The target is a DinB superfamily protein.

Target sequence: MTVAVDAEITALMQCLQRQRNHVLGAVEGLSDEALRRPVLPSGWSCLGMVQHLTLSVERLYFRGVVAGDPVVVDQVGSQASAWQVDPGLPAADVLDRYRQEASLADAVLAASSPDADLLWWPFPEGEWRLHNVRDVLLHVITETACHAGHLDAVRELIDGQQWLVNT

Starting minibinder sequence: MSEEERREEALRIIRREVLSHGPEMYNRLLRFAEKNGMSVEDLAELAEVAYNLDKERAKKILADYGLSYGDFFRELPPP

Predicted complex (target, then binder):
């Protein structure tokens, strides 16, 4: 017996999943050196991008902002940038943590209505404020899609592979 | 590392932190620093720690300039 998920949430989750698949596909098959290489002058690596999407996007906004998970709330405030991957941390673990966080995010979203209030807000109150689960989903979809495009460009620079343009 | 190299690294960090927002947010960060007499090195550290929600470190940096944590986020919301 399946628990009914809100139809709007389901549609938005499908959009997000396409972007997550895009992110992982854009970096698939790259060597460890290529994953860690700061290709563009802005200095981020593909692997750093995946870690950023894991910690500062998926975890922060779904288990943190939407769900108020005390473990996540207590972990926030690390001094280390999500962009900087520990040289000793295997690339496979970074990619696996992204997949794991996405799965945890989906569990949070499956239990949510789009108009539900957010359980935790880590920023000062002000004009910019996400108000409900829908707002968070739209924000995360937008950010992930933008970064998937960044990864496309970098992947092409590394070895000529093109997402969606396929050989 | 030379002074020029430190400045270039700082600008690179700033660009990375607002990558999904593009040049308008990058320029807003630079104007925030100029308005408040903040070095680009301090601005880079501030953006990095504030957007990663290290509130205590962000407050410490901002306090050197007479600013609050809220002053930063009112002008420069997270990416």
């Amino acid at each position: 017996m399946t628990v009914a998920v809100d139809a709007e949430i389901t549609a938005l989750m499908q959009c997000l999943q396409r972007q997550r698949n895009h992110v992982l596909g854009a970096v698939e098959g790259l060597s460890d050196e290529a994953l860690r290489r700061p290709v563009l002058p802005s200095g981020w690596s593909c692997l750093g991008m995946v870690q950023h999407l894991t910690l500062s996007v998926e975890r922060l906004y779904f288990r943190g902002v939407v769900a108020g998970d005390p473990v996540v709330v207590d972990q926030v405030g690390s001094q280390a940038s999500a962009w900087q991957v520990d040289p000793g941390l295997p690339a496979a673990d970074v990619l696996d943590r992204y997949r794991q966080e996405a799965s945890l995010a989906d569990a949070v979203l499956a239990a949510s209505s789009p108009d539900a209030d957010l359980l935790w807000w880590p920023f000062p109150e002000g004009e910019w404020r996400l108000h409900n689960v829908r707002d968070v989903l739209l924000h995360v979809i937008t950010e992930t899609a933008c970064h998937a495009g960044h990864l496309d460009a970098v992947r092409e620079l590394i070895d000529g592979q093109q997402w969606l343009v396929n050989t | 590392m030379s002074e020029e190299e430190r400045r270039e690294e700082a600008l690179r960090i700033i660009r990375r932190e607002v990558l999904s927002h593009g040049p308008e947010m990058y320029n807003r960060l630079l104007r925030f620093a100029e308005k408040n007499g903040m070095s680009v090195e301090d601005l880079a550290e501030l953006a990095e720690v504030a957007y990663n929600l290290d509130k205590e470190r962000a407050k410490k940096i901002l306090a050197d300039y007479g600013l609050s944590y809220g002053d930063f986020f009112r002008e420069l919301p997270p990416p």

All structures and binding outcomes here are computed, not measured.

With Glu48Leu, Leu53Ala, Phe73Val and Pro77Val in place, the binder is predicted to underperform the starting design. Originally, binder Leu53 nestles among target Leu60, Val76, Pro122 and Phe123, and binder Phe73 lies against target Phe123 and Pro124. Binder Glu48 and Pro77 meet target Ser81 and Trp128, respectively. The variant cannot be placed reliably on the target. Smaller side chains at 53 and 73 may leave a hydrophobic surface poorly covered, though no single mutation can be blamed.

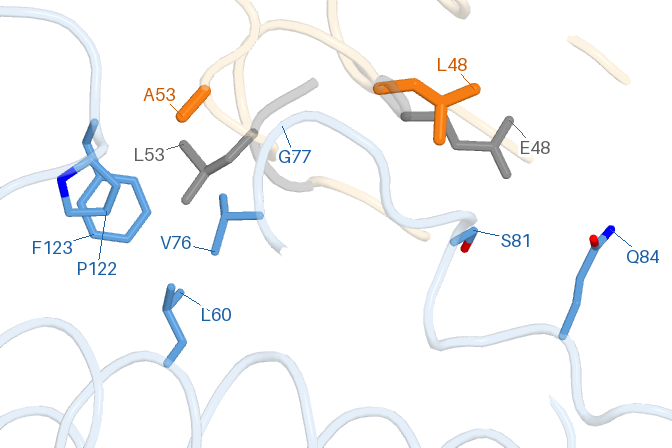
Leu53Ala and Glu48Leu near target Leu60, Val76, Ser81 and Phe123, with old side chains in gray, new ones in orange and target residues in blue. Each close-up shows one of several predicted models, with close polar atoms joined by dashes; a bond that most other predictions lack is treated as absent in the text.

The Glu48His and Asp54Leu variant is computed to bind less strongly than the starting design, which remains the current lead. The original acidic residues rest against target Ser81 and Gly77, respectively, and the model leaves the positions of their replacements uncertain. This target loop may suit the acids better than a ring and a greasy side chain.

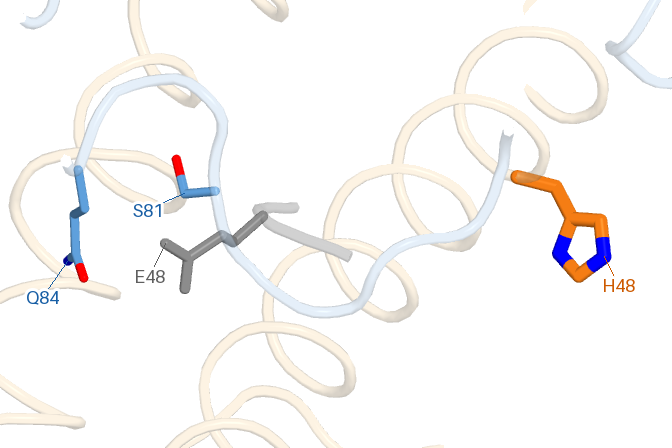
Glu48His, laid onto the starting design's pose, beside target Ser81 and Gln84.

Modeling suggests that, upon Arg16Glu, Lys55Gly, Phe73Leu and Pro79Glu, the binder loses affinity. In the current lead, Arg16 lies against target Trp44 and Trp83, Lys55 grazes target Pro122, Phe73 covers target Phe123 and Pro124, and the Pro79 backbone hydrogen-bonds to target His139. No dependable bound structure emerges for the variant. Arginine generally pairs well with electron-rich tryptophan rings and glutamate does not, so that charge reversal is one plausible cost.

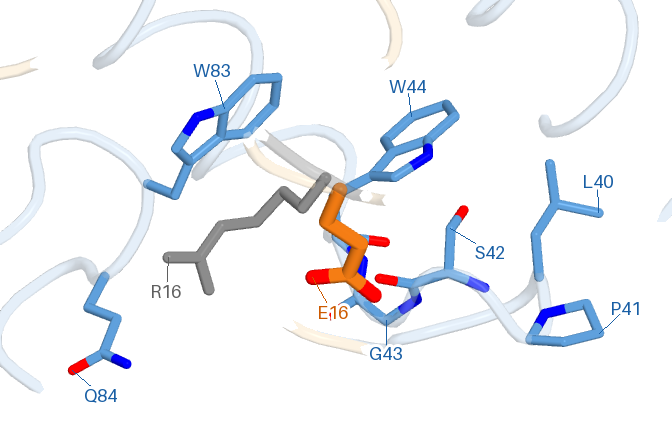
Arg16Glu, superimposed on the starting pose, near target Trp44 and Trp83.

Arg16Asn, Ser20Leu, Asp54Leu and Pro77Trp: predicted binding deteriorates versus the current lead. The variant's contacts are uncertain, but asparagine has less reach than arginine toward target Trp44 and Trp83. Leucine adds bulk where binder Ser20 skims target Glu143, Cys146, His147 and His150. The other mutations alter the residues that meet target Gly77 and Trp128, so the cause could lie in several places.

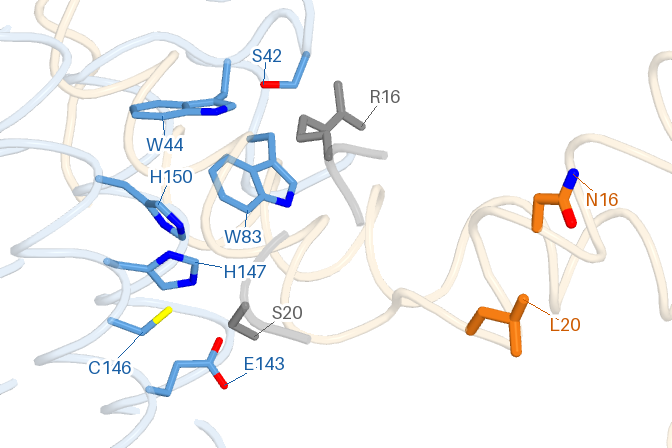
Arg16Asn and Ser20Leu, laid onto the starting pose, with target Trp44, Trp83, His147 and His150.

Carrying Ser20Arg and Phe73Val, the binder appears in the model to fall short of the current lead. It finds no convincing placement. A long, charged arginine may be hard to fit where serine only brushes the target helix bearing His147, while valine offers less surface than phenylalanine to target Phe123 and Pro124.

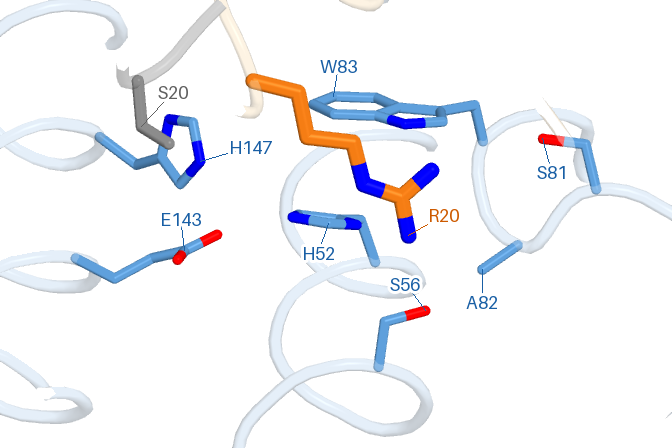
Ser20Arg, superimposed on the starting pose, among target His52, Trp83, Glu143 and His147.

The variant with Leu19Val, Ser20Gly, Leu46Ala and Phe73Trp is predicted to bind more strongly, and it becomes the current lead. Binder Leu19 sits against target Trp44, His147 and His150, whereas Val19 keeps Trp44 and trades the histidines for Trp83. Binder Gly20 lightly touches target Cys146 and His150, and position 46 has no stable contact before or after. Binder Trp73 presents a larger ring system to the same target Phe123 and Pro124.

Contacts also shift elsewhere. Binder Asn52 gains a backbone-to-backbone hydrogen bond with target Gly77, and binder Pro79 gains a backbone hydrogen bond to target Tyr61 and packing against Phe123. Binder Pro77 leaves target Trp128, and binder Pro78 leaves target Phe123. Smaller loop residues and a broader aromatic may let the binder settle more snugly, but the credit belongs to the whole set.

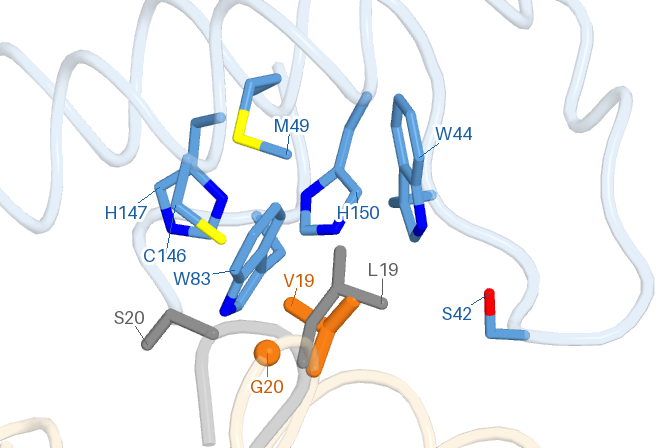
Leu19Val and Ser20Gly with target Trp44, Trp83, Cys146, His147 and His150.

Upon Arg12Asn and Leu53Tyr, modeling indicates a large loss of affinity. In the current lead, Arg12 leans on target Gly43, and Leu53 occupies the patch formed by target Leu60, Val76, Pro122 and Phe123. The variant yields no trustworthy arrangement. Since tyrosine and alanine at 53 both appear in weaker variants, the patch may prefer a medium aliphatic side chain, although neither is tested alone.

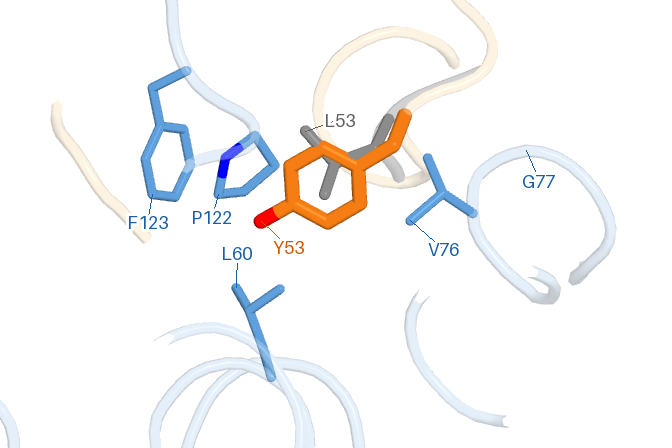
Leu53Tyr beside target Leu60, Val76, Pro122 and Phe123.

Gly70Glu and Phe72Leu: predicted binding improves over the current lead, and both mutations are carried forward. They sit in binder helix 5, where neither original residue makes steady contact with the target. Glu70 now just reaches target Pro124, while Leu72 still has no lasting contact. The interface explains little here, though replacing glycine could stabilize the helix that presents binder Trp73.

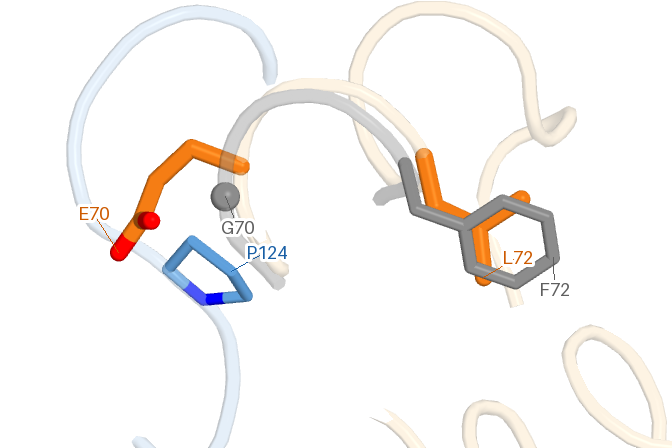
Gly70Glu and Phe72Leu, shown with target Pro124.

With Glu70Trp and Pro79Tyr in place, the binder is predicted to trail the current lead by a wide margin. The lead's Glu70 only grazes target Pro124, but its C-terminal Pro79 fits against target Phe123 and Trp128 and hydrogen-bonds through its backbone to target Tyr61 and His139. The variant's placement is unresolved. Tyrosine may be too large for that site, and tryptophan at 70 could add a separate cost.

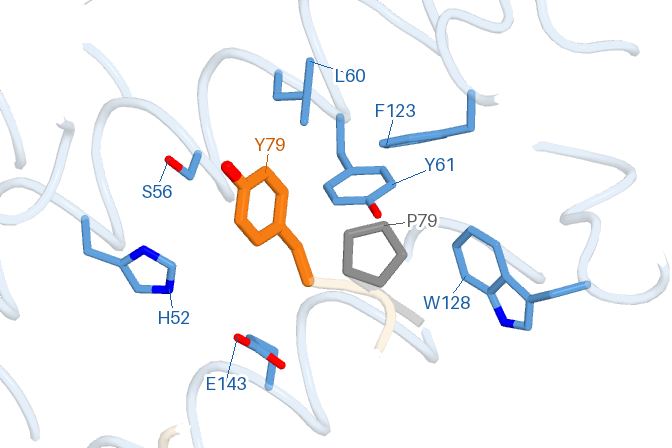
Pro79Tyr among target Leu60, Tyr61, Phe123 and Trp128.

For the Glu8Arg, Val19Glu, Pro78Phe and Pro79Asn variant, computed binding is far weaker than for the current lead. Its contacts cannot be assigned with confidence. Binder Glu8 has no steady contact to lose, but Val19Glu puts a charge where a nonpolar side chain meets target Trp44 and Trp83. Replacing both terminal prolines may also loosen a tail that rests on target Trp128.

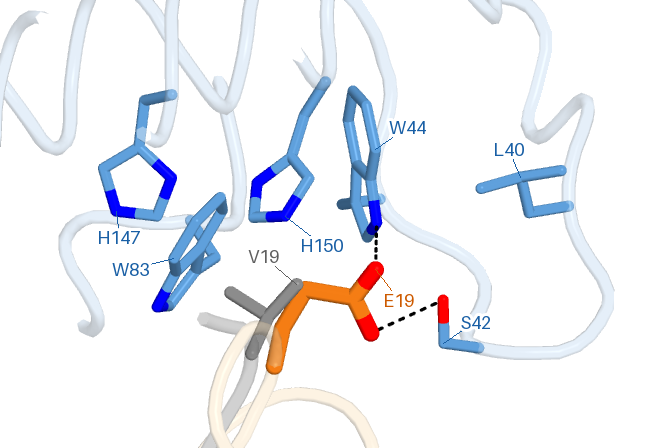
Val19Glu near target Trp44, Trp83, His147 and His150.

Modeling suggests that Val19Gln with Glu70Phe costs the binder a great deal of affinity. Binder Gln19 keeps valine's contact with target Trp44, adds a hydrogen bond to it and reaches target His147 and His150, but gives up Trp83. Binder Phe70 sits more fully against target Pro124 than glutamate does. Added contacts are evidently not enough, perhaps because losing target Trp83 or partly burying a polar amide outweighs them.

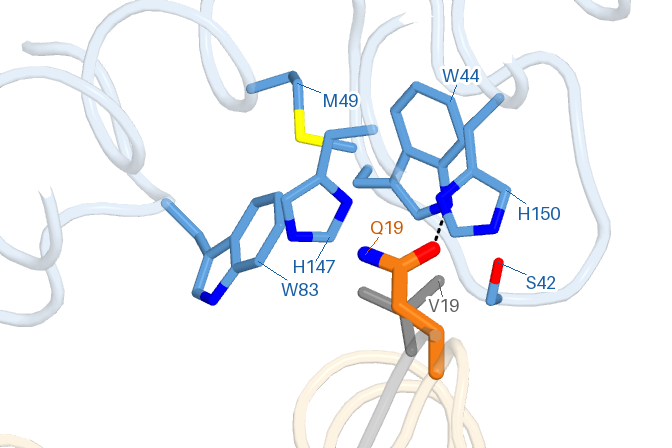
Val19Gln with target Trp44, Trp83, His147 and His150.

Asn52Gly and Glu70Pro: modeled binding declines relative to the current lead. Binder Gly52 retains the backbone hydrogen bond with target Gly77, Pro70 turns a light touch on target Pro124 into packing, and binder Arg16 gains a hydrogen bond to target Ser81. These contacts do not account for the loss. Glycine and proline can both destabilize helices, so the cost may arise within binder helices 3 and 5.

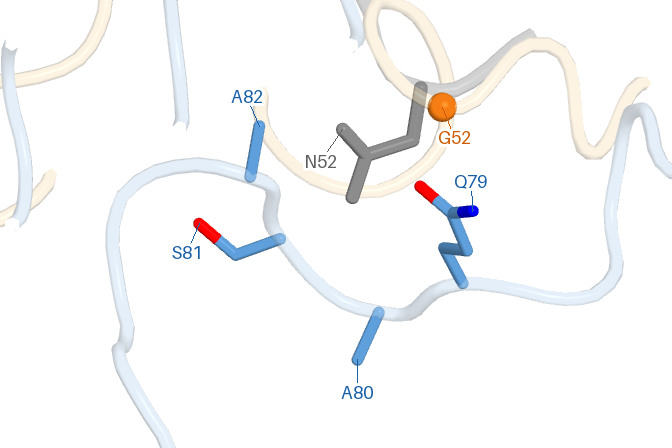
Asn52Gly beside target Gln79, Ala80, Ser81 and Ala82.

With Asn52Asp and Pro79Ile, the binder is expected to fall far behind the current lead. Binder Asp52 loses the backbone hydrogen bond and only brushes target Gly77, Ser81 and Ala82. Binder Ile79 keeps the backbone bonds to target Tyr61 and His139 but loses proline's packing against Phe123 and Trp128. Either loss could matter, and new packing of binder Glu70 against target Pro124 does not compensate.

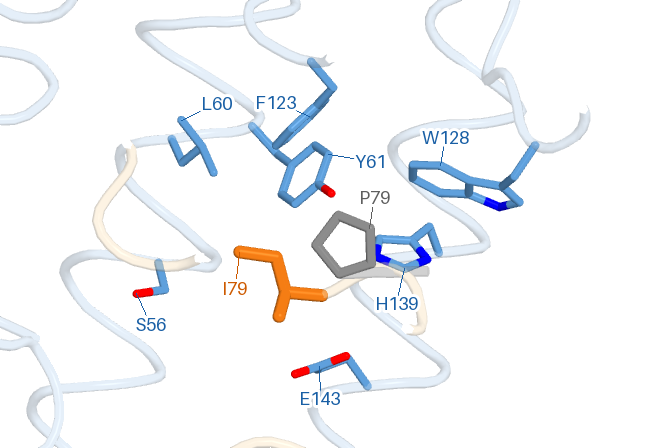
Pro79Ile among target Tyr61, Phe123, Trp128 and His139.

The Arg12Val and Pro79Phe variant is predicted to bind much less strongly than the current lead. Binder Arg12 lies along target Ser42 and Gly43, whereas the shorter valine scarcely reaches that loop. Binder Phe79 still meets target Phe123 and bonds to His139, but it loses target Trp128 and rests against Tyr61 without hydrogen-bonding to it. Hydrophobicity alone seems a poor substitute for proline's compact ring, though position 12 may share the blame.

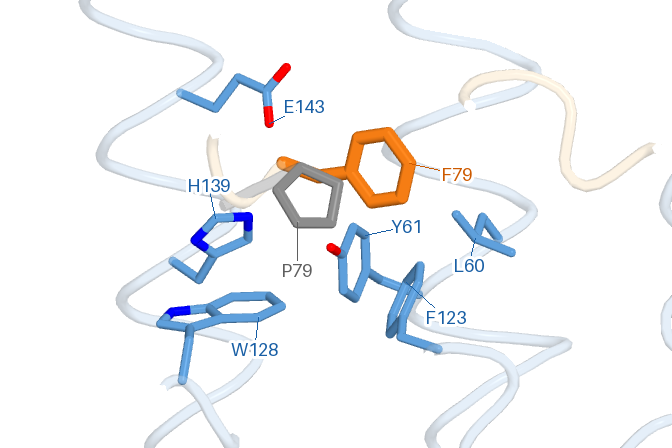
Pro79Phe with target Tyr61, Phe123, Trp128 and His139.

Upon Arg12Glu and Tyr69Phe, the binder loses affinity in the model. Binder Glu12 keeps the contact with target Gly43 but not Ser42. Binder Phe69 meets target Pro124 as tyrosine does, and binder Lys55 gains a hydrogen bond to the backbone of target Pro122. Shorter reach or reversed charge at 12 could explain the decline, but the missing hydroxyl at 69 cannot be ruled out.

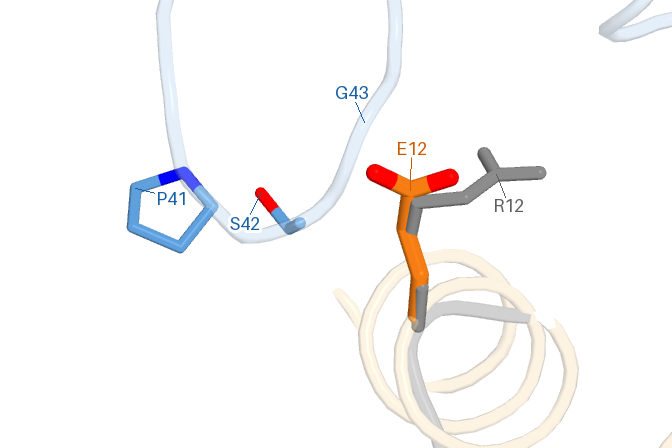
Arg12Glu beside target Pro41, Ser42 and Gly43.

Val19His, Gly20His, Trp73Val and Pro79Leu: predicted binding deteriorates sharply versus the current lead. No reliable complex is obtained. The histidines may crowd the space near target Trp44, Trp83 and His150, where the lead has small residues. Valine also removes the broad ring that covers target Phe123 and Pro124, and leucine replaces the proline seated against target Phe123 and Trp128.

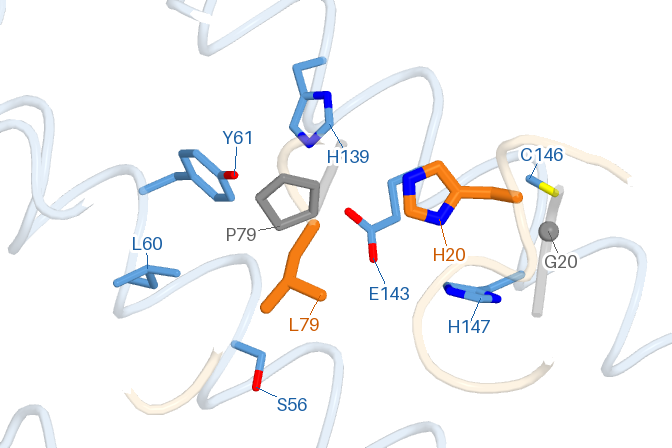
Pro79Leu and Gly20His near target Tyr61, His139, Glu143, Cys146 and His147.

With Tyr26Phe and Ala47Val in place, the binder is predicted to outbind the current lead, and both mutations are kept. Neither position, in binder helices 2 and 3 respectively, makes steady contact with the target before or after, so the contacts offer no explanation. The more hydrophobic side chains may improve the binder's internal packing.

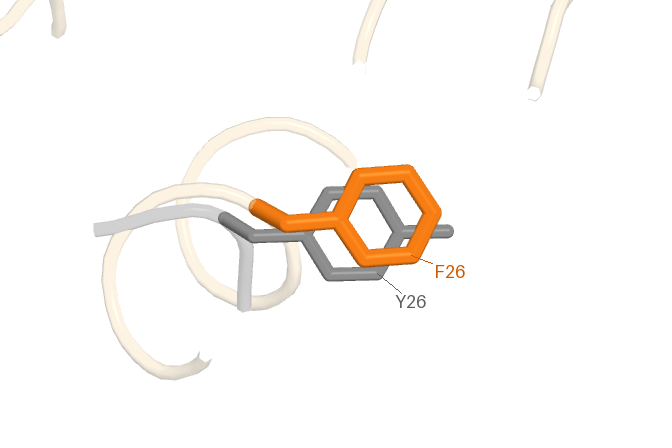
Tyr26Phe in the binder, with no target residue close enough to be drawn.

This variant is the best design overall, with predicted binding far better than that of the starting design. It carries Leu19Val, Ser20Gly, Tyr26Phe, Leu46Ala, Ala47Val, Gly70Glu, Phe72Leu and Phe73Trp.

Final sequence: MSEEERREEALRIIRREVVGHGPEMFNRLLRFAEKNGMSVEDLAEAVEVAYNLDKERAKKILADYGLSYEDLWRELPPP

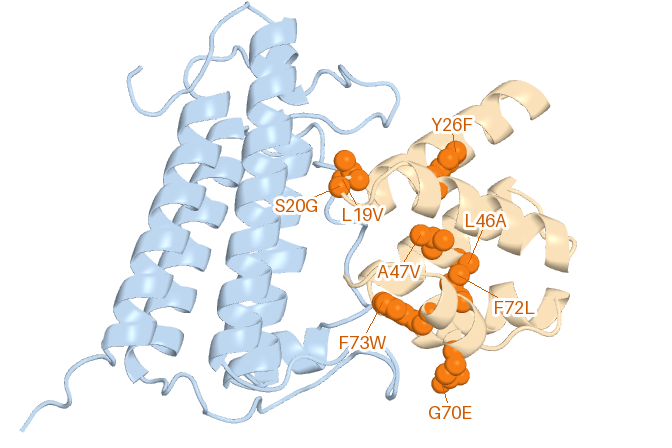
The whole final complex, with the target in pale blue, the binder in pale orange and side chains that differ from the start as orange spheres.

The predictions favor a binder that covers this target's aromatic loop residues with closely sized side chains. Target Trp44 and Trp83 are best served by binder Arg16 and a small nonpolar Val19, with Gly20 alongside. Binder Arg12 and Arg15 lay long side chains against the target loop at Ser42. A medium aliphatic Leu53 suits target Leu60, Val76, Pro122 and Phe123, while the binder's aromatic Tyr69 and Trp73 together cover target Pro124 and Phe123. At the binder's tail, Pro78 rests on target Trp128, and Pro79 combines packing against target Phe123 and Trp128 with backbone hydrogen bonds to target Tyr61 and His139.

Along the target loop from Gly77 to Ser81, the predictions favor polar partners. In the final design, binder Glu48 hydrogen-bonds to target Ser81, binder Asn52 bonds to the backbones of target Gly77 and Gln79, and binder Asp54 rests against target Gly77. Positions with little or no target contact are also worth exploring.

The models argue against replacing binder Pro79, Leu53, Arg12 or Arg16, shrinking the aromatic at 73, or placing polar residues at 19, bulk at 20, or aromatics or proline at 70. Because every variant combines mutations, each of these single-position preferences remains an inference.